# An antibody Fv against a Roadblock/LAMTOR2 domain protein

The target was a Roadblock/LAMTOR2 domain-containing protein from Panagrolaimidae.

Target sequence: MGVGIHQALRRILHMNQDIHSILITDKDGVPVVTAGEAVRNIATLTSSYATALDQSSKLNLGTPKFWTFTYDAQQMVVFARPPFVVYIMAAPKANNGALCSLLDSHLKPILDECESIHRQVVGEVSV

Starting Fv, numbered sequentially along each chain: VH: QITLKESGPTLVKPTQTLTLTCTFSGFSLRRAAIEVSWIRQPPGKALEWLASIYGFGLEGYNPSLKSRLTVTKDTSKNQVVLTMTNMDPVDTATYYCARSVDSGFDYWGQGTLVTVSS VL: DIQMTQSPSSLSTSVGDRVTITCRASQDIGKELAWYQQKPGKAPKLLIYDADKLQSGVASRFSGSGSGTDFTFTISSLQPEDVATYFCQQDEDNSLTFGQGTKLEIK

Structure prediction before any mutation:
């Protein structure tokens, strides 16, 4: 049973020339699927997000919707969509509003299908 | 029992708009990652991709034809519709719809020959 | 757009012979390549996907190899029913492109 999730992500990535890669991880930062350019130092990336999330929780501002990180050579948008975290790496000139809207425009149905597959492959956490 | 079938006019005059419908069974575009695509083949020539549509709603178009193409879906009817404007005799071809789940188009319709002549 | 160049454009060989067809991409496409067989008046039939994976229900004499820019399709022992045109197709960018085809005939 081919699912085509990787192919679907590649289609999204190629629709916007400014997107370099899309990474989907589980809640613990373990990669589930990637598309586009290889993401270097995934552990550092996921640790950086986890730190930001931990610090933001101390401010009692509620659940964040997304985070934007701007660097000299690229920008990154991060969504928490349990049980997943989505990282979008893009060119610094990329339209940030368009990146931030990807969850609602295209990624939701893909993440729903990922969740179904993820449960089957990883299984339920046993005690 | 996966099938696709193209339907629509077989003769179109120059400048007219072509509308083709792909009706399929044995799968559904409720599956987010399933792709249905339109691909044409002029007589004796290579295949040319026209447009794609996914269960998650993304459309893709051949950049050289993008201004002339629209693809839509009706998931409840198991249909995908291609609209191609401003037809010209060079657009005479067999038009296929095909599906992909992973990589490659694993099921194709039989194709429909569309002739554009003045 | 990624250009796909297929060679040879036609090939005539004998039953039982090994057949080799190549495709070259104008840029690196990883393994995002498929091979199809098309008989006159018929839709294409998928034989190989992801450069080297055999489609279900396809005979094991068909195979593919390569990555990056250079790809090879092989029929290990040509059968009479393999007379057809063969196409490669890249799927790396959203501008899906097909090779121009190789017409395979039996001497």
């Amino acid at each position: 049973m081919g699912v085509g999730i990787h192919q679907a992500l590649r289609r999204i990535l190629h629709m916007n020339q400014d997107i370099h890669s899309i990474l989907i991880t589980d809640k613990d930062g373990v990669p589930v699927v990637t598309a586009g350019e290889a993401v270097r130092n995934i552990a550092t990336l996921t640790s950086s997000y986890a730190t930001a999330l931990d610090q933001s929780s101390k401010l009692n501002l509620g659940t964040p919707k997304f985070w934007t990180f701007t660097y000299d050579a690229q920008q990154m948008v991060v969504f928490a969509r349990p049980p997943f975290v989505v990282y979008i790496m893009a060119a610094p000139k990329a339209n940030n509003g368009a990146l931030c809207s990807l969850l609602d425009s295209h990624l939701k149905p893909i993440l729903d299908e990922c969740e179904s597959i993820h449960r089957q492959v990883v299984g339920e956490v046993s005690v | 029992q996966i099938t696709l079938k193209e339907s629509g006019p077989t003769l179109v005059k120059p400048t007219q708009t072509l509308t083709l419908t792909c009706t399929f069974s044995g799968f559904s575009l409720r599956r987010a990652a399933i792709e249905v695509s339109w691909i044409r083949q002029p007589p004796g020539k290579a295949l040319e991709w026209l447009a794609s549509i996914y269960g998650f709603g993304l459309e893709g178009y051949n950049p050289s034809l993008k201004s002339r193409l629209t693809v839509t879906k009706d998931t409840s009817k198991n249909q995908v519709v291609l609209t191609m404007t401003n037809m010209d005799p060079v657009d005479t071809a067999t038009y296929y719809c095909a599906r992909s789940v992973d990589s490659g188009f694993d099921y194709w319709g039989q194709g429909t020959l569309v002739t554009v002549s003045s | 757009d990624i250009q796909m160049t297929q060679s040879p454009s036609s090939l005539s060989t004998s039953v039982g012979d090994r057949v080799t067809i190549t495709c070259r991409a104008s840029q690196d496409i990883g393994k995002e390549l498929a091979w199809y067989q098309q008989k006159p008046g018929k839709a294409p039939k998928l034989l190989i996907y992801d450069a080297d994976k055999l489609q279900s229900g396809v005979a094991s004499r068909f195979s593919g190899s390569g990555s990056g820019t250079d790809f090879t399709f092989t029929i290990s022992s040509l059968q009479p029913e393999d007379v057809a045109t063969y196409f490669c197709q890249q799927d790396e960018d959203n501008s899906l492109t097909f090779g121009q085809g190789t017409k395979l005939e039996i001497k």

All structures, and every judgment that a mutation strengthened, weakened or preserved binding, came from computation rather than measurement.

## Heavy-chain CDR-H1 and CDR-H2

The first mutant carried valine in place of heavy-chain Ala33, which likely made it a tighter binder than the starting design. In CDR-H1, alanine had rested against target Gly4 and Ile5 and made a backbone hydrogen bond to target Glu113. Valine kept the packing and lay against Glu113 as well, although the hydrogen bond disappeared, as did the contact of heavy-chain Val101 with target Val3. Its additional methyl groups probably filled the space better. This mutant became the incumbent, the best design so far and the basis for further mutations.

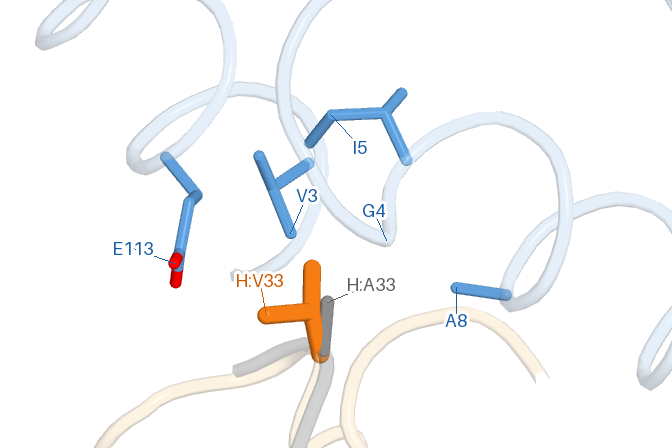
Valine (orange) in place of heavy-chain Ala33 (gray), with target Val3, Gly4, Ile5, Ala8 and Glu113 in blue. Dashes in these pictures mark polar contacts in a single prediction; some don't hold up in repeat predictions, and the text doesn't count them.

With serine in place of heavy-chain Gly57, predicted affinity fell far below the incumbent's. This CDR-H2 glycine had only grazed target His106, and the mutant could not be placed reliably on the target, so contacts did not explain the loss. The loop may have needed a backbone conformation, or a close fit, that only glycine readily allows.

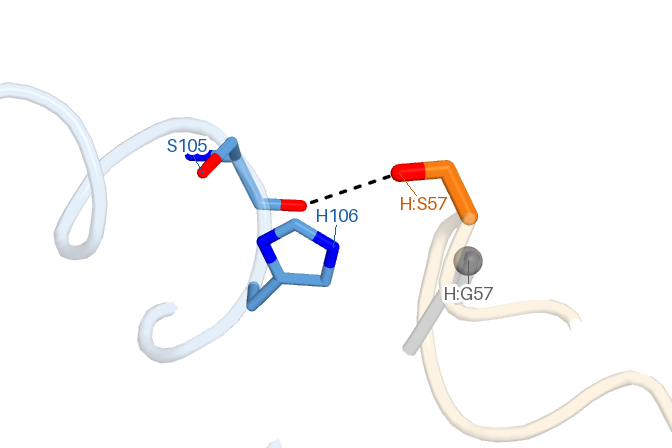
Serine in place of heavy-chain Gly57, with target Ser105 and His106.

Following the introduction of histidine in place of heavy-chain Val33 and glutamine in place of light-chain Glu92, the Fv was expected to bind much less tightly than the incumbent. Valine had fitted against target Gly4, Ile5 and Glu113, while the glutamate, in CDR-L3, had formed a salt bridge with target Arg10. No dependable model of the complex emerged. A bulky, polar ring might have suited the valine's site poorly, but this mutant could not separate the two mutations.

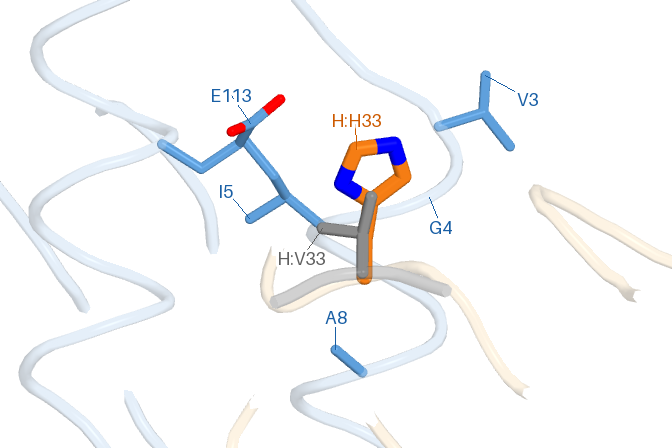
Histidine in place of heavy-chain Val33, with target Val3, Gly4, Ile5, Ala8 and Glu113.

Asparagine in place of heavy-chain Val33, applied alone to the incumbent, yielded a far looser predicted binder. Its position on the target was too uncertain to show what became of valine's contacts. Because asparagine is close to valine in size, the result suggested that nonpolar character or shape mattered here. Valine was retained.

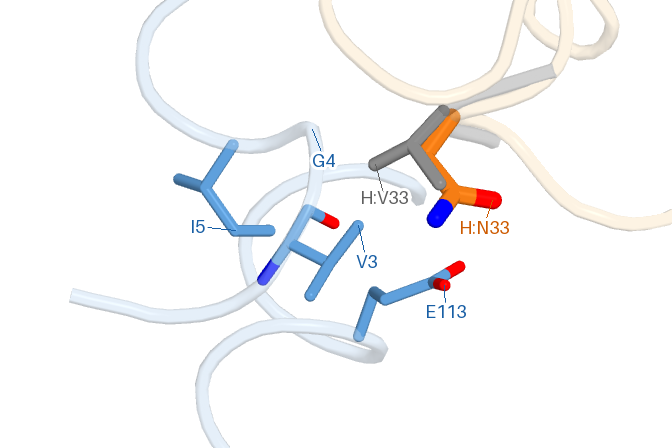
Asparagine in place of heavy-chain Val33, laid onto the incumbent's pose, with target Val3, Gly4, Ile5 and Glu113.

## The light-chain loops around target Arg10

Tyrosine in place of light-chain Glu92 likely made the Fv neither a tighter nor a looser binder than the incumbent. The salt bridge to target Arg10 was lost, but backbone hydrogen bonds to target Arg10 and His14 survived, and the ring settled against His14. Heavy-chain Val101 also regained target Val3, and light-chain Asp93 gained a backbone hydrogen bond to target Arg11. Either these gains offset the salt bridge or the charge had contributed little. The mutation was not kept.

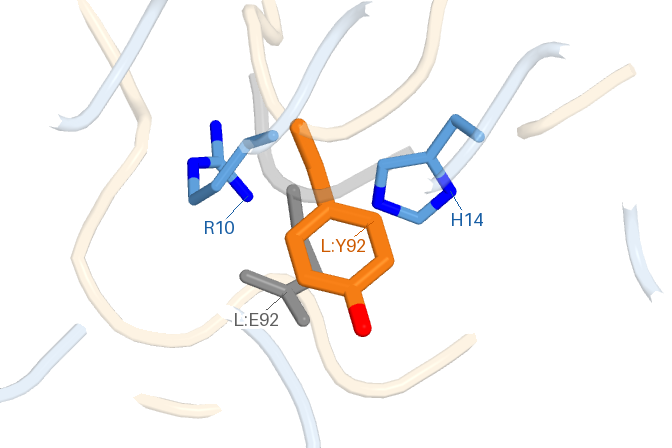
Tyrosine in place of light-chain Glu92, with target Arg10 and His14.

With tyrosine in place of light-chain Glu32, computed affinity for the target rose. The glutamate, in CDR-L1, had both packed against target Arg10 and paired with its charge, whereas tyrosine kept only the packing. Elsewhere, a backbone hydrogen bond formed from light-chain Asp93 to target Arg11, and one from heavy-chain Asp102 to target Gln7 was lost. An aromatic ring offers arginine a broad surface and costs less to remove from water than a carboxylate, which may have outweighed the salt bridge. This mutant became the incumbent.

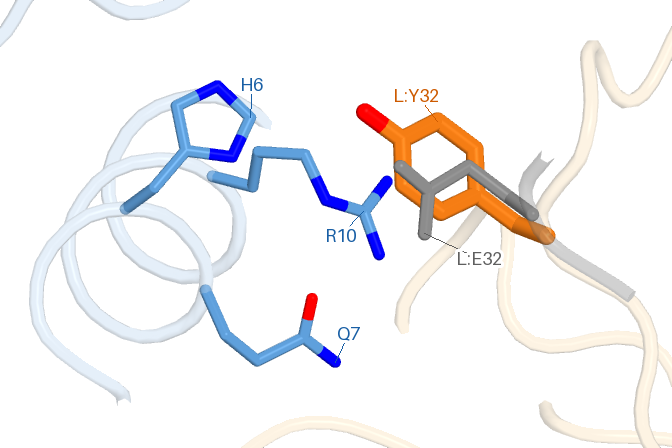
Tyrosine in place of light-chain Glu32, with target His6, Gln7 and Arg10.

## The loops facing target His106 to Glu113

Following the introduction of lysine in place of heavy-chain Gly57 and serine in place of light-chain Asp93, the Fv was predicted to bind far less tightly than the incumbent. The glycine had lain beside target His106, and the aspartate had made a backbone hydrogen bond to target Arg11. The new contacts could not be modelled with confidence. The loss was consistent with a need for glycine in CDR-H2, although the light-chain mutation could have contributed.

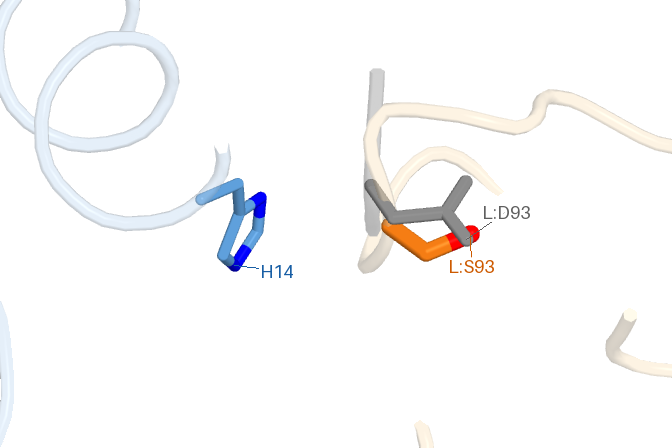
Serine in place of light-chain Asp93, with target His14.

Tyrosine in place of heavy-chain Arg31, applied to the incumbent, yielded a much looser binder in the calculations. This CDR-H1 arginine had formed a salt bridge with target Glu113, which the neutral tyrosine scarcely reached. A restored backbone hydrogen bond from heavy-chain Asp102 to target Gln7 did not compensate. Unlike the charge pairs tested at target Arg10, this one appeared important.

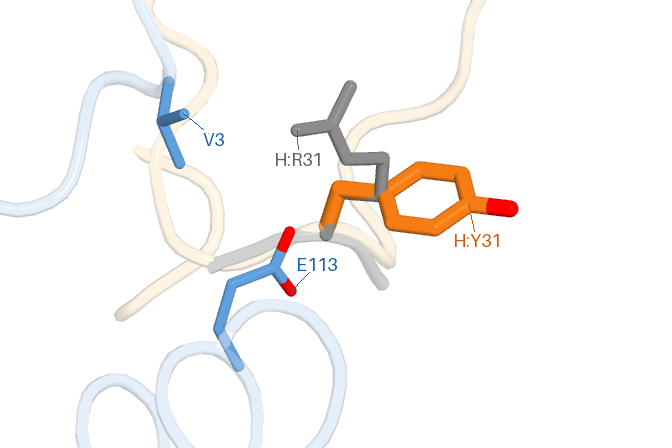
Tyrosine in place of heavy-chain Arg31, with target Val3 and Glu113.

Histidine in place of heavy-chain Ala32 likely made the Fv a looser binder than the incumbent. Alanine had nestled against target Pro109 and Ile110 while making a backbone hydrogen bond to target Glu113. Histidine retained only the Pro109 contact, perhaps because its ring held CDR-H1 away from the helix.

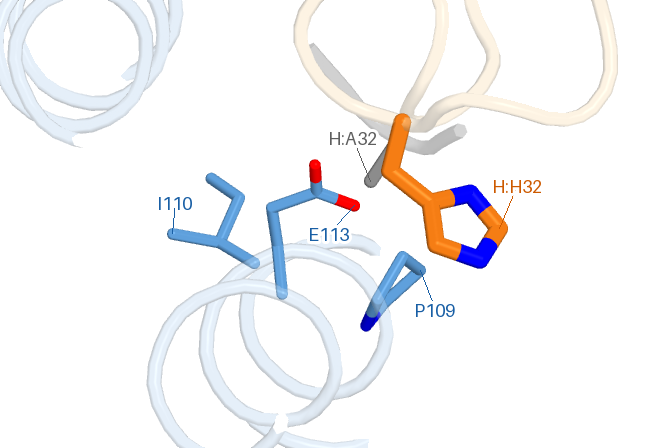
Histidine in place of heavy-chain Ala32, with target Pro109, Ile110 and Glu113.

With glutamine in place of heavy-chain Ala32 and glutamate in place of heavy-chain Asp102, modelled affinity fell below the incumbent's. Glutamine, like histidine, kept only the contact with target Pro109. In CDR-H3, aspartate had packed against target Gly4, whereas glutamate merely brushed target Val3, Gly4 and Gln7. Contacts around target Arg11 also shifted, with heavy-chain Tyr54 losing its hydrogen bond. Crowding in CDR-H1 was again plausible, though neither mutation was tested alone.

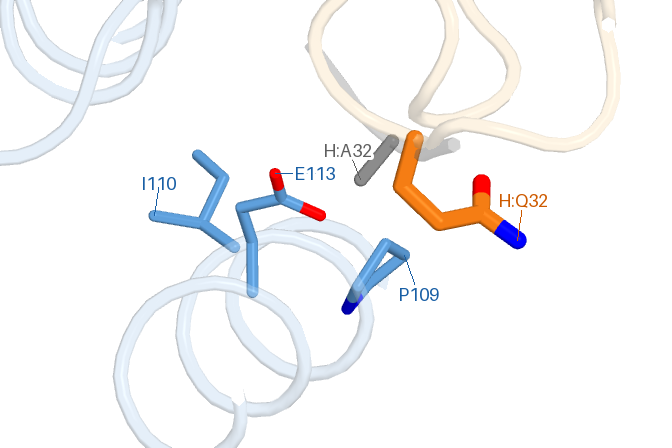
Glutamine in place of heavy-chain Ala32, with target Pro109, Ile110 and Glu113.

After receiving isoleucine in place of heavy-chain Phe56, the Fv was expected to bind about as tightly as the incumbent. The CDR-H2 ring had spanned target Ala8, Ile12, His106, Pro109 and Ile110. Isoleucine packed only against Ile12 and Ile110 but added a backbone hydrogen bond to His106. Heavy-chain Leu58 reached target Ile12, and hydrogen bonds to target Arg11 rearranged. This largely nonpolar patch seemed to accept either hydrophobic side chain, and phenylalanine stayed.

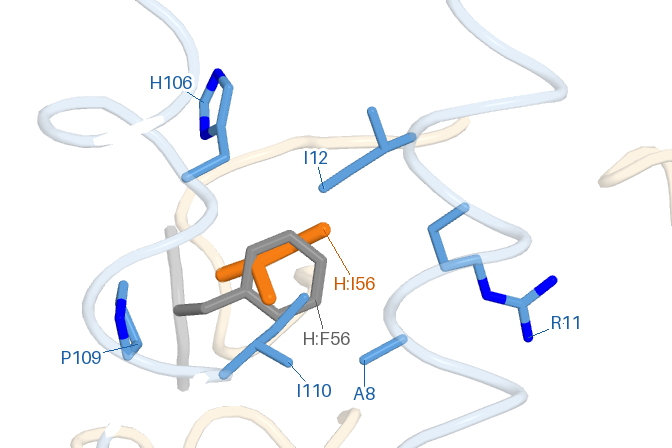
Isoleucine in place of heavy-chain Phe56, with target Ala8, Arg11, Ile12, His106, Pro109 and Ile110.

## CDR-L3 and the target's N-terminal helix

Glutamine in place of light-chain Glu92 and threonine in place of light-chain Asp93, applied together, yielded a tighter predicted binder than the incumbent. Glutamine gave up the salt bridge to target Arg10 but preserved the backbone hydrogen bonds to Arg10 and His14. Threonine lost aspartate's backbone hydrogen bond to target Arg11 and made only glancing contact.

CDR-H2 adjusted too. Among other shifts, heavy-chain Tyr54 exchanged its hydrogen bond to target Arg11 for packing against target Met15, and heavy-chain Phe56 gained a backbone hydrogen bond to target His106. These contacts did not clearly explain the gain, and neither mutation could be credited alone. Both were carried into the new incumbent.

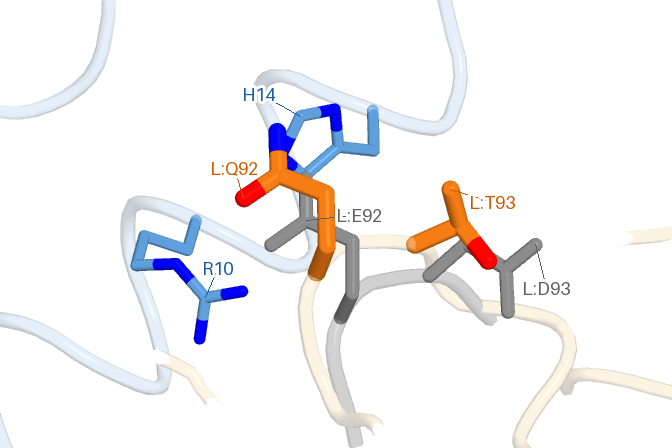
Glutamine in place of light-chain Glu92 and threonine in place of light-chain Asp93, with target Arg10 and His14.

Glutamate in place of light-chain Asp91 likely made the Fv a looser binder than this incumbent. Aspartate had made a salt bridge with target Arg11 and a backbone hydrogen bond to target Arg10. Glutamate made only a backbone hydrogen bond to Arg11, and heavy-chain Glu35 lost its own salt bridge to that arginine. Since the charge was unchanged, the extra methylene group probably upset the geometry that had let both acids engage it.

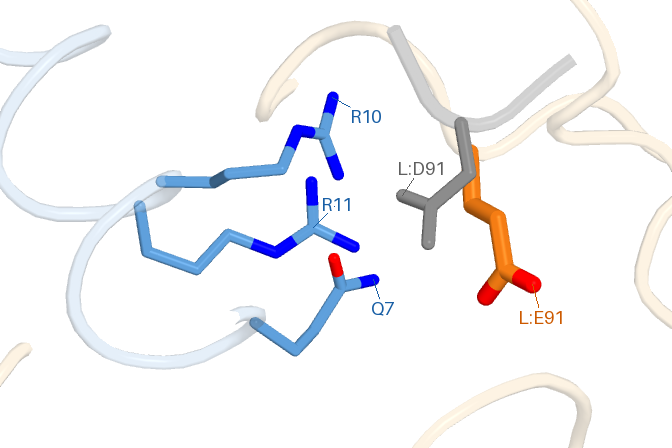
Glutamate in place of light-chain Asp91, with target Gln7, Arg10 and Arg11.

With glycine in place of heavy-chain Val33 and glutamine in place of light-chain Asn94, predicted affinity dropped far below the incumbent's. Glycine lost valine's packing and only skimmed target Val3, Gly4 and Ala8. Asparagine had lain against target Arg11 and hydrogen-bonded to its backbone, whereas glutamine rested on target His14. A backbone hydrogen bond gained between heavy-chain Val101 and target Gly4 did not make up the difference. Either mutation, or both, could have caused the decline.

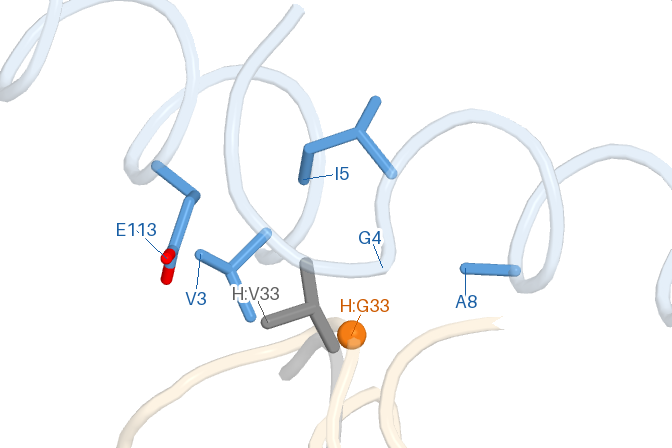
Glycine in place of heavy-chain Val33, with target Val3, Gly4, Ile5, Ala8 and Glu113.

## The interface as a whole

The best design combined heavy-chain Val33 with light-chain Tyr32, Gln92 and Thr93. It was predicted to bind far more tightly than the starting Fv, and its interface was modelled with confidence.

Final sequence: VH: QITLKESGPTLVKPTQTLTLTCTFSGFSLRRAVIEVSWIRQPPGKALEWLASIYGFGLEGYNPSLKSRLTVTKDTSKNQVVLTMTNMDPVDTATYYCARSVDSGFDYWGQGTLVTVSS VL: DIQMTQSPSSLSTSVGDRVTITCRASQDIGKYLAWYQQKPGKAPKLLIYDADKLQSGVASRFSGSGSGTDFTFTISSLQPEDVATYFCQQDQTNSLTFGQGTKLEIK

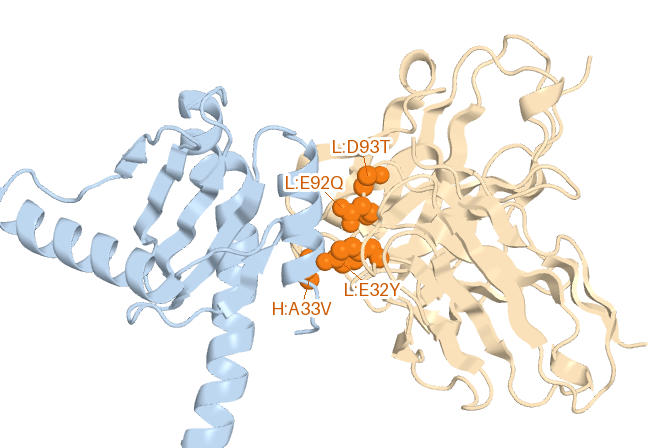
The whole final complex, with the target in pale blue, the Fv in pale orange and the side chains that differ from the start as orange spheres.

In the heavy chain, the predictions favored a positive Arg31 opposite target Glu113, a small Ala32 against target Pro109 and Ile110, and a compact, nonpolar Val33 against target Gly4 and Ile5. They also favored keeping heavy-chain Gly57, with either phenylalanine or isoleucine at position 56 to cover target Ile12 and Ile110.

Target Arg11 was best served in the models by the acids of light-chain Asp91 and heavy-chain Glu35, with light-chain Asn94 and heavy-chain Tyr54 alongside. Around target Arg10, the predictions instead preferred neutral light-chain residues: an aromatic Tyr32 and the polar pair Gln92 and Thr93.

The predictions argued against removing the charge at heavy-chain position 31, adding bulk at 32, introducing polarity at 33 or placing a side chain at 57, and against lengthening the acid at light-chain position 91.